The target is the bacterial ribosomal silencing factor RsfS.

Target sequence: MTLTAEEKSKLIAKAASDKKALDIVIMNMHDLTTTTDYFVVCSATSSTQIRAIADNIEEEMSNAGEEFLHKEGYRNAEWILLDFGNCIVHVFTEEARRFYGLESLWGEAPIEHYED

Starting binder: SKIAEKKKKITKELGKVFKEAVKETGDAVEAFKIVFKEAKKLVKESADDAEEEKELVEAVKDFFKEMLIEEIFDLMDELQ

Structure prediction before any mutation:
């Protein structure tokens, strides 16, 4: 049995939260594109923490049988993208999150703030 | 119209910058950053006033929606 897109988004958000990611948001992209169902967006304060968050997301998803298709931006860790197909993860510095403004770009997407 | 021609010119130039950035960086996020910064520069250089700047920004946003969701991973897969 594979995870649904929604279950993936929640596992990703939990993995990010476990590494103290800030302002974790799940964006429902279902009605905006056919390419993916969810964005999970969060931020951290250092490149070291950003890599740690991305590494934990990758590990927890792999333990659940889900491998990424693309991992981008890892070296510089200002913004790391993990593509799991029907979920795409964005881990930013706070400054990069504001500057690139992906949440504003798809401002029509229903948003859930992840808390645990 | 004049604004329509500016929109075409900017998005065409950004398409060229995008392909070169993917080739040079080999990383979709780093390529996106290059294109994004160039887009901001081109909008400021092309706009005659704030109203025109707003319209050019909207065209650029549409470009980035297509690029990030639809095209960038296809191009990365072709190059890798």

All structures here, and all verdicts on whether a change strengthens, weakens or maintains binding, come from computation rather than measurement.

## Mutant 1: positions 32 and 33

The starting binder is the first template, meaning the best design so far. What does F32->L/K33->L do to it?

Prediction: Binding is much weaker. Both positions lie in the binder's second helix. F32 rests against target W79 and Y100, whereas the smaller leucine only grazes W79. L33 still touches target Y100 but cannot form the lysine's salt bridge to target E78. Losing the ring, the charge or both may explain the drop.

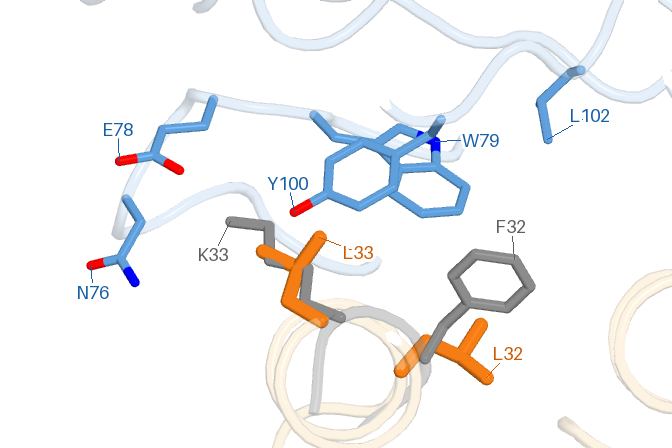
F32->L/K33->L near target E78, W79 and Y100, with old side chains gray, new ones orange and target residues blue. Only one of the repeated predictions is pictured each time, with dashes for its possible hydrogen bonds; the text follows the consensus of the predictions, so the two can differ.

## Mutant 2: positions 29 and 65

How does the template respond to V29->H/K65->M?

Prediction: Affinity falls sharply, and the mutant cannot be placed reliably on the target. In the template, V29 nestles among target E72, G73, W79 and L81, a spot that may be too tight for histidine. K65, in the third helix, donates a hydrogen bond to the backbone of target L105, which a methionine side chain cannot do.

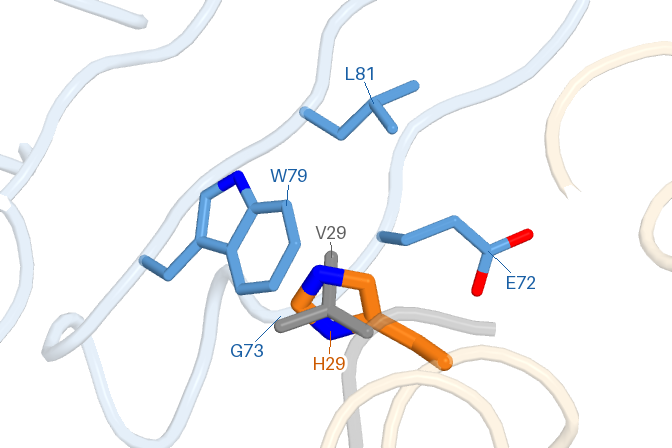
V29->H beside target E72, G73, W79 and L81.

## Mutant 3: positions 29, 61, 69 and 73

What follows from V29->Y/K61->Y/I69->V/F73->Y?

Prediction: A large loss, with no trustworthy model of the complex. Tyrosine is much bulkier than the binder's V29 and might crowd target W79 and L81. The other replacements alter side chains that touch target L105 (from position 61), T33, T35, F39 and W106 (from 69), and H70, L81 and D83 (from 73), so the cause is uncertain.

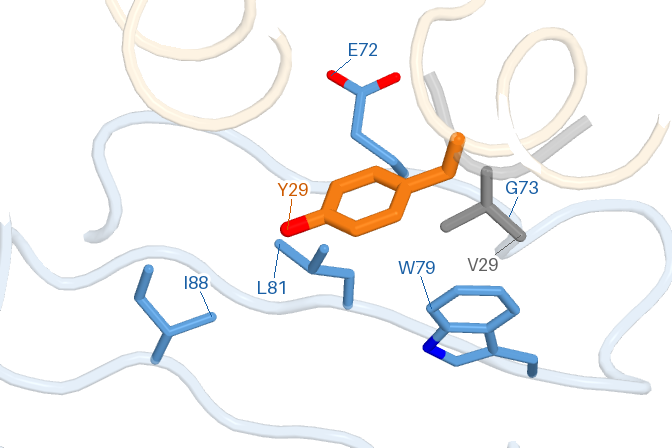
V29->Y overlaid on the template's pose, near target E72, G73, W79 and L81.

## Mutant 4: positions 36 and 73

What happens with F36->L/F73->K?

Prediction: Binding is greatly reduced, and no dependable pose emerges. The template's F36 lies against target F99 and Y100, while its F73, in the fourth helix, covers the target's strand residues H70, L81 and D83. Lysine could in principle pair with that aspartate, but giving up both rings probably costs too much nonpolar contact.

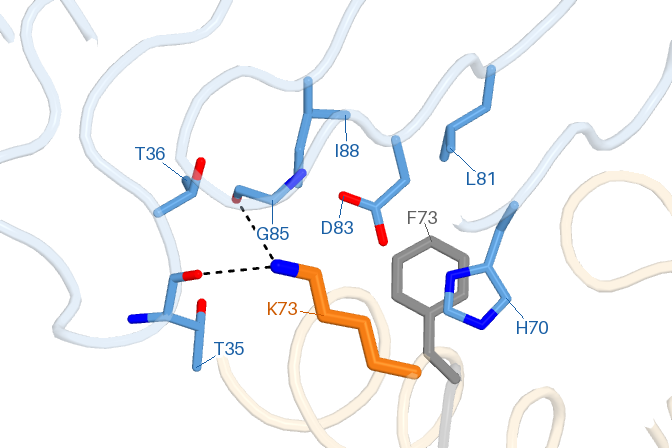
F73->K near target H70, L81 and D83.

## Mutant 5: positions 69 and 70

What is the effect of I69->T/E70->G, in the loop after the binder's third helix?

Prediction: Binding is stronger. T69 keeps the isoleucine's contacts with target T33 and W106, leaves F39, and hydrogen-bonds to target T35 through its own backbone. G70 gives up the glutamate's hydrogen bonds to target T33 and T35. Elsewhere, binder L68 reaches target W79, while F32 loses target Y100 and K65 loses its bond to target L105. The contacts alone do not explain the gain, though glycine may let the loop settle more comfortably. This mutant becomes the template.

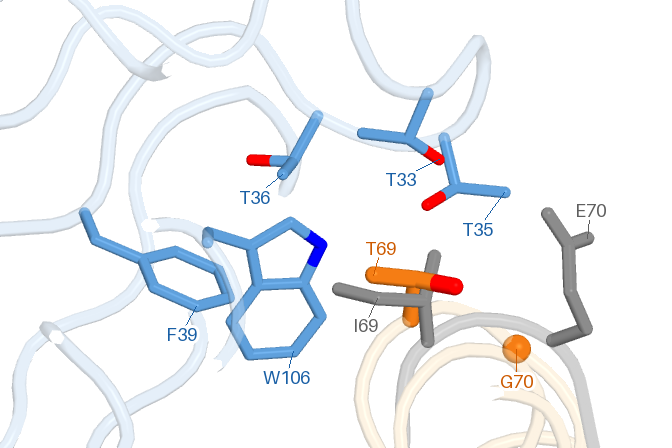
I69->T/E70->G near target T33, T35, F39 and W106.

## Mutant 6: positions 36 and 65

How does F36->L/K65->M fare?

Prediction: The pair is very harmful to binding. L36 retains target Y100 but not F99. In this template K65 touches target L105 and W106 and forms a salt bridge with target E108; methionine keeps only W106 of these and turns toward target M29 and T33. Binder T69 also loses its hydrogen bond to target T35. The new nonpolar contacts apparently do not make up for these losses.

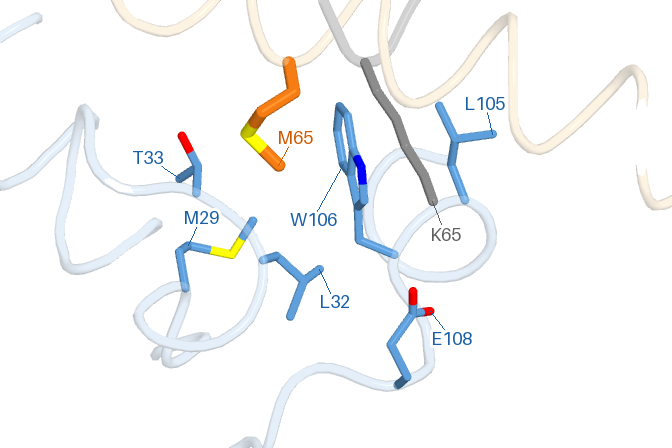
K65->M among target M29, T33, L105, W106 and E108.

## Mutant 7: positions 61, 64, 65 and 69

What comes of K61->Q/F64->H/K65->R/T69->D?

Prediction: Affinity rises. Along the third helix, Q61 maintains contact with target L105, and H64 leans on that leucine where phenylalanine hardly reached it. R65 trades the salt bridge with target E108 for a hydrogen bond to the L105 backbone, still lying against L105 and W106.

D69 leaves target W106 and hydrogen-bonds to both the side chains and the backbone of target T34 and T35, which offer donors well suited to a carboxylate. Binder F32 regains target Y100, and K37 and K40 meet target F99. No one replacement can be credited, and all four pass into the new template.

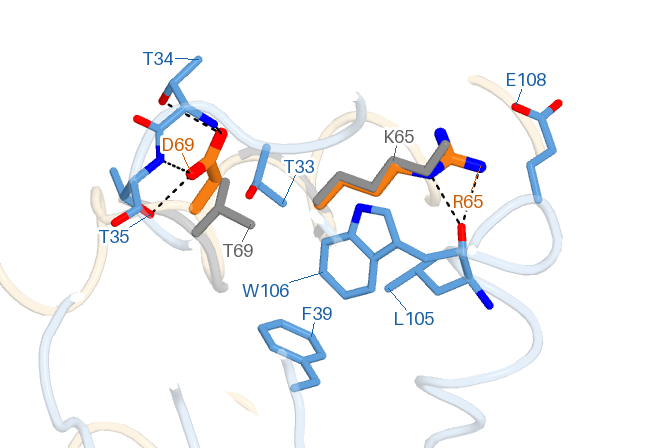
K65->R/T69->D near target T33, T34, T35, L105 and W106.

## Mutant 8: positions 27, 29, 64 and 69

Where does D27->Y/V29->K/H64->I/D69->T lead?

Prediction: To far weaker binding, without a credible pose. The template's D27 sits close to the like-charged target E72, but it also hydrogen-bonds to the backbone of target G73. K29 would bring a long, charged side chain to the nonpolar spot by target W79 and L81, a plausible source of trouble. T69 appeared in an earlier template, so it is a less likely culprit.

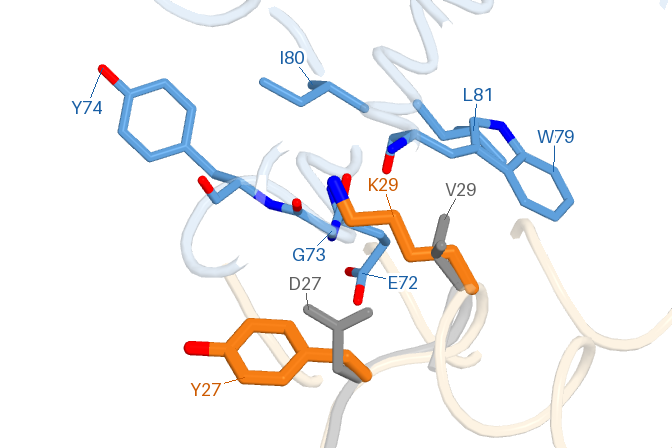
D27->Y/V29->K overlaid on the template's pose, near target E72, G73, W79 and L81.

## Mutant 9: positions 33, 37, 65 and 68

What does K33->V/K37->Q/R65->L/L68->I do?

Prediction: Affinity drops steeply, and the binder's placement is unresolved. Valine cannot keep K33's salt bridge to target E78, nor leucine R65's hydrogen bond to target L105. The other two replacements reshape side chains that touch target F99 (from 37) and L102 and W106 (from 68). Any of these could contribute.

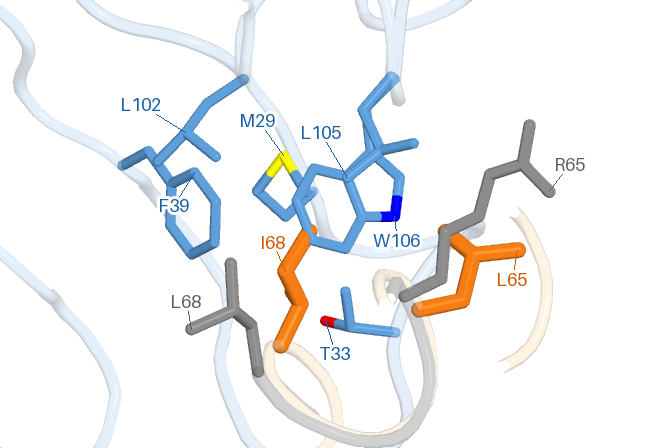
R65->L/L68->I overlaid on the template's pose, near target L102, L105 and W106.

## Mutant 10: positions 32, 40, 64 and 76

How does the template take F32->Y/K40->R/H64->I/M76->K?

Prediction: Binding is much reduced. Y32 keeps target W79 but loses Y100, R40 still meets target F99, and I64 scarcely reaches target L105. K76 turns methionine's contact with target E72 into a salt bridge, yet binder D69 lets go of target T34. The new charge pair seems unable to offset the looser fit elsewhere.

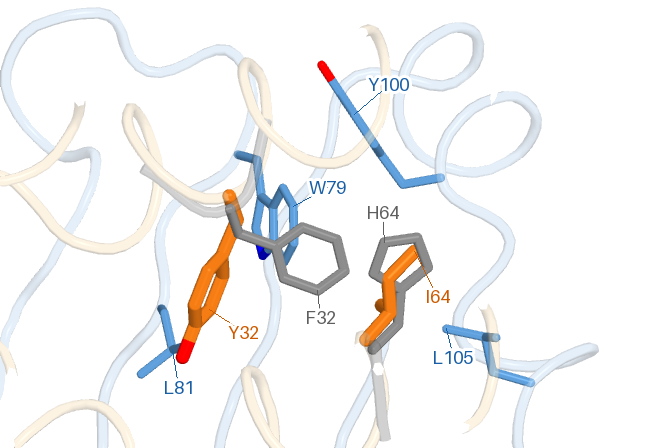
F32->Y/H64->I near target W79, Y100 and L105.

## Mutant 11: positions 28 and 37

What is the result of A28->K/K37->Y?

Prediction: A large loss, and no convincing pose. The template's A28 sits against target E72 and hydrogen-bonds to it through the backbone, so a long lysine may not fit despite its complementary charge. Tyrosine at 37 might stack on target F99, but could equally crowd it.

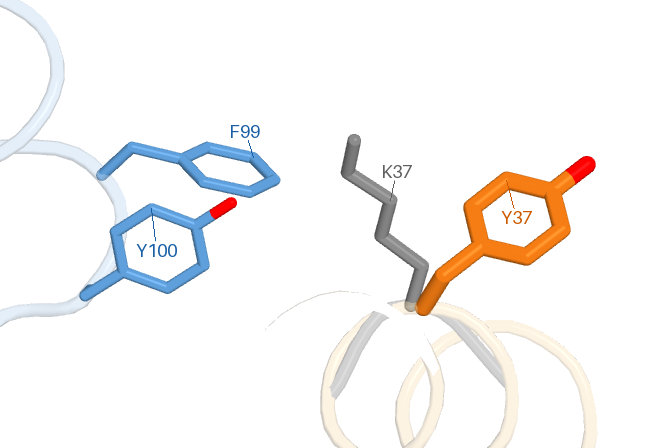
K37->Y overlaid on the template's pose, beside target F99 and Y100.

## Mutant 12: positions 33, 36, 64 and 69

What about K33->Q/F36->V/H64->S/D69->H?

Prediction: Binding is far weaker, and the complex cannot be modelled with confidence. Q33 lacks the charge that pairs with target E78. V36 and S64 offer less surface to target F99, Y100 and L105, and H69 replaces the carboxylate that engages target T34 and T35. Several footholds probably suffer together.

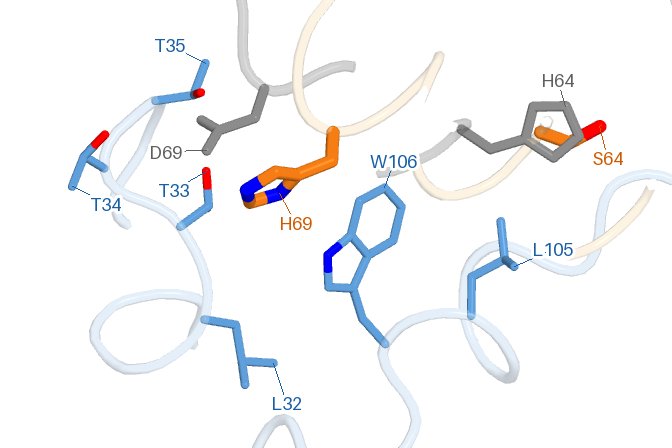
H64->S/D69->H near target T33, T34, T35 and L105.

## Mutant 13: positions 65 and 73

How does R65->L/F73->H change things?

Prediction: Affinity falls a long way, and the binder shifts on the target. L65 touches target T33 and W106 but abandons L105, as does binder H64. H73 gains a hydrogen bond to target H70 while losing L81, and binder F36 slides from target F99 toward W79 and L102. The original side chains may help hold the binder in register.

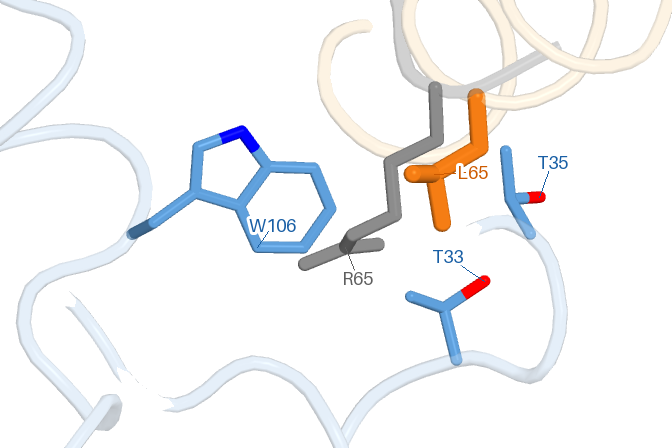
R65->L near target T33, T35 and W106, with the old binder overlaid on the new pose.

## Mutant 14: positions 27, 33, 36 and 76

What happens under D27->P/K33->V/F36->W/M76->F?

Prediction: The set is highly harmful to binding and leaves the pose in doubt. Proline constrains the binder loop next to target G73, and valine again removes the charge facing target E78. Tryptophan may be too large beside target F99 and Y100, while F76 puts a rigid ring where a flexible methionine meets target E72.

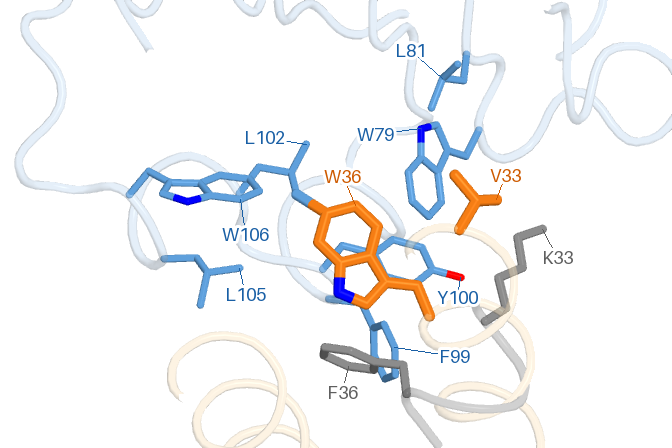
K33->V/F36->W near target W79, F99, Y100 and L102.

## Mutant 15: positions 27, 30, 32 and 33

What does D27->E/E30->A/F32->Y/K33->Y bring?

Prediction: Much weaker binding. Y32 keeps target W79 and Y100, and Y33 touches target F99 and Y100. However, the salt bridge to target E78 disappears, as do the hydrogen bonds from position 27 to target G73 and from 30 to target N76. Binder V29 also loses target G73 and L81. Extra aromatic contact seems a poor substitute for these anchors.

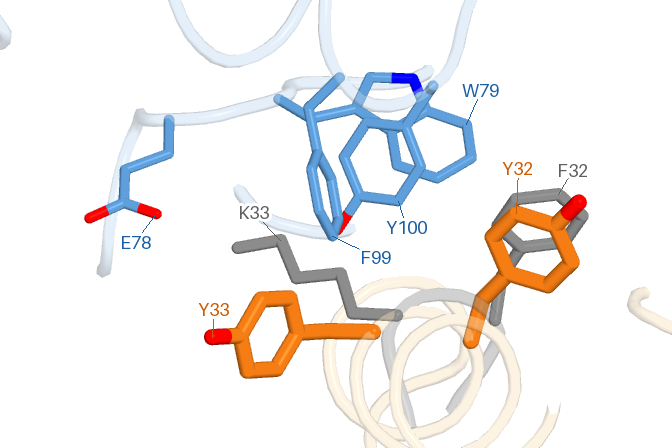
F32->Y/K33->Y near target E78, W79, F99 and Y100.

## Mutant 16: positions 15, 61, 69 and 78

What is the effect of G15->K/Q61->K/D69->V/E78->A?

Prediction: Binding is essentially unchanged. Binder positions 15 and 78 make no lasting target contact before or after, and K61 touches target L105 as glutamine does. V69 gives up the aspartate's hydrogen bonds but meets target T33 and W106 and bonds to T35 through its backbone. This suggests that nonpolar contact can stand in for the polar network here. The template is kept.

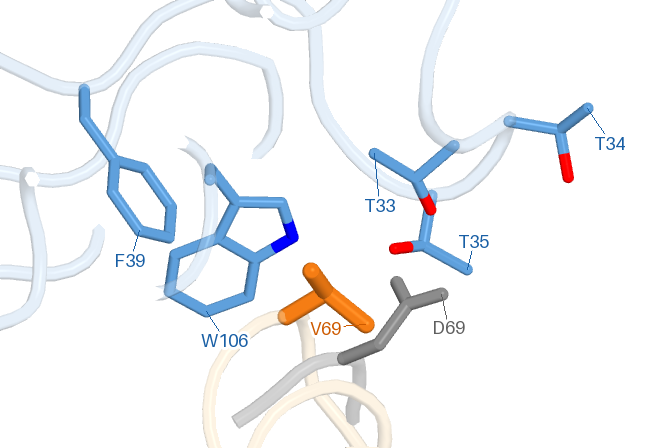
D69->V near target T33, T34, T35 and W106.

## What the predictions favor

The best design is mutant 7, which carries K61->Q/F64->H/K65->R/I69->D/E70->G relative to the start. Its predicted binding is far stronger than the starting binder's, and its interface is modelled with confidence.

Final binder: SKIAEKKKKITKELGKVFKEAVKETGDAVEAFKIVFKEAKKLVKESADDAEEEKELVEAVQDFHREMLDGEIFDLMDELQ

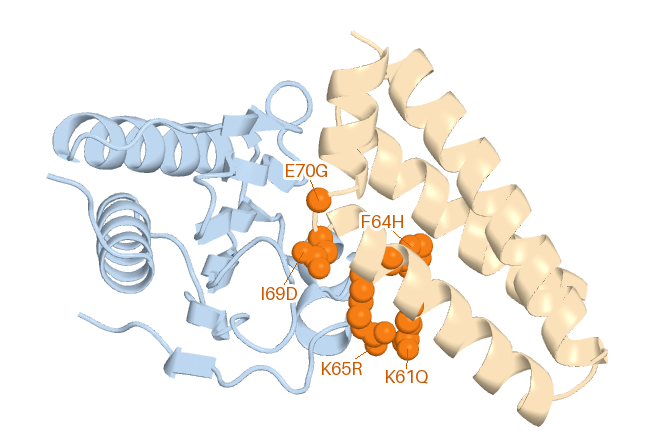
The final complex, with the target pale blue, the binder pale orange and side chains that differ from the start as orange spheres.

Every mutant combines several replacements, so preferences at single positions are inferences. Around the binder's second helix, the predictions favor keeping the starting residues. Small A28 and V29 fit by target E72, W79 and L81, and F32 and F36 cover target W79, F99 and Y100. D27, E30 and K33 provide polar links to target G73, N76 and E78. Further along the binder, L68 suits target L102 and W106, and F73 suits target H70 and L81.

The predicted gains come from the third helix and the loop after it. The favored combination has histidine at 64 and arginine at 65 against target L105, then aspartate at 69 and glycine at 70 by the target's threonine loop. Position 69 also accommodates threonine or valine, and 61 takes glutamine or lysine.

The changes to avoid are those that accompany large predicted losses: bulk at 28 or 29, swapping the phenylalanines at 32, 36 or 73, and removing the positive charge at 33 or 65.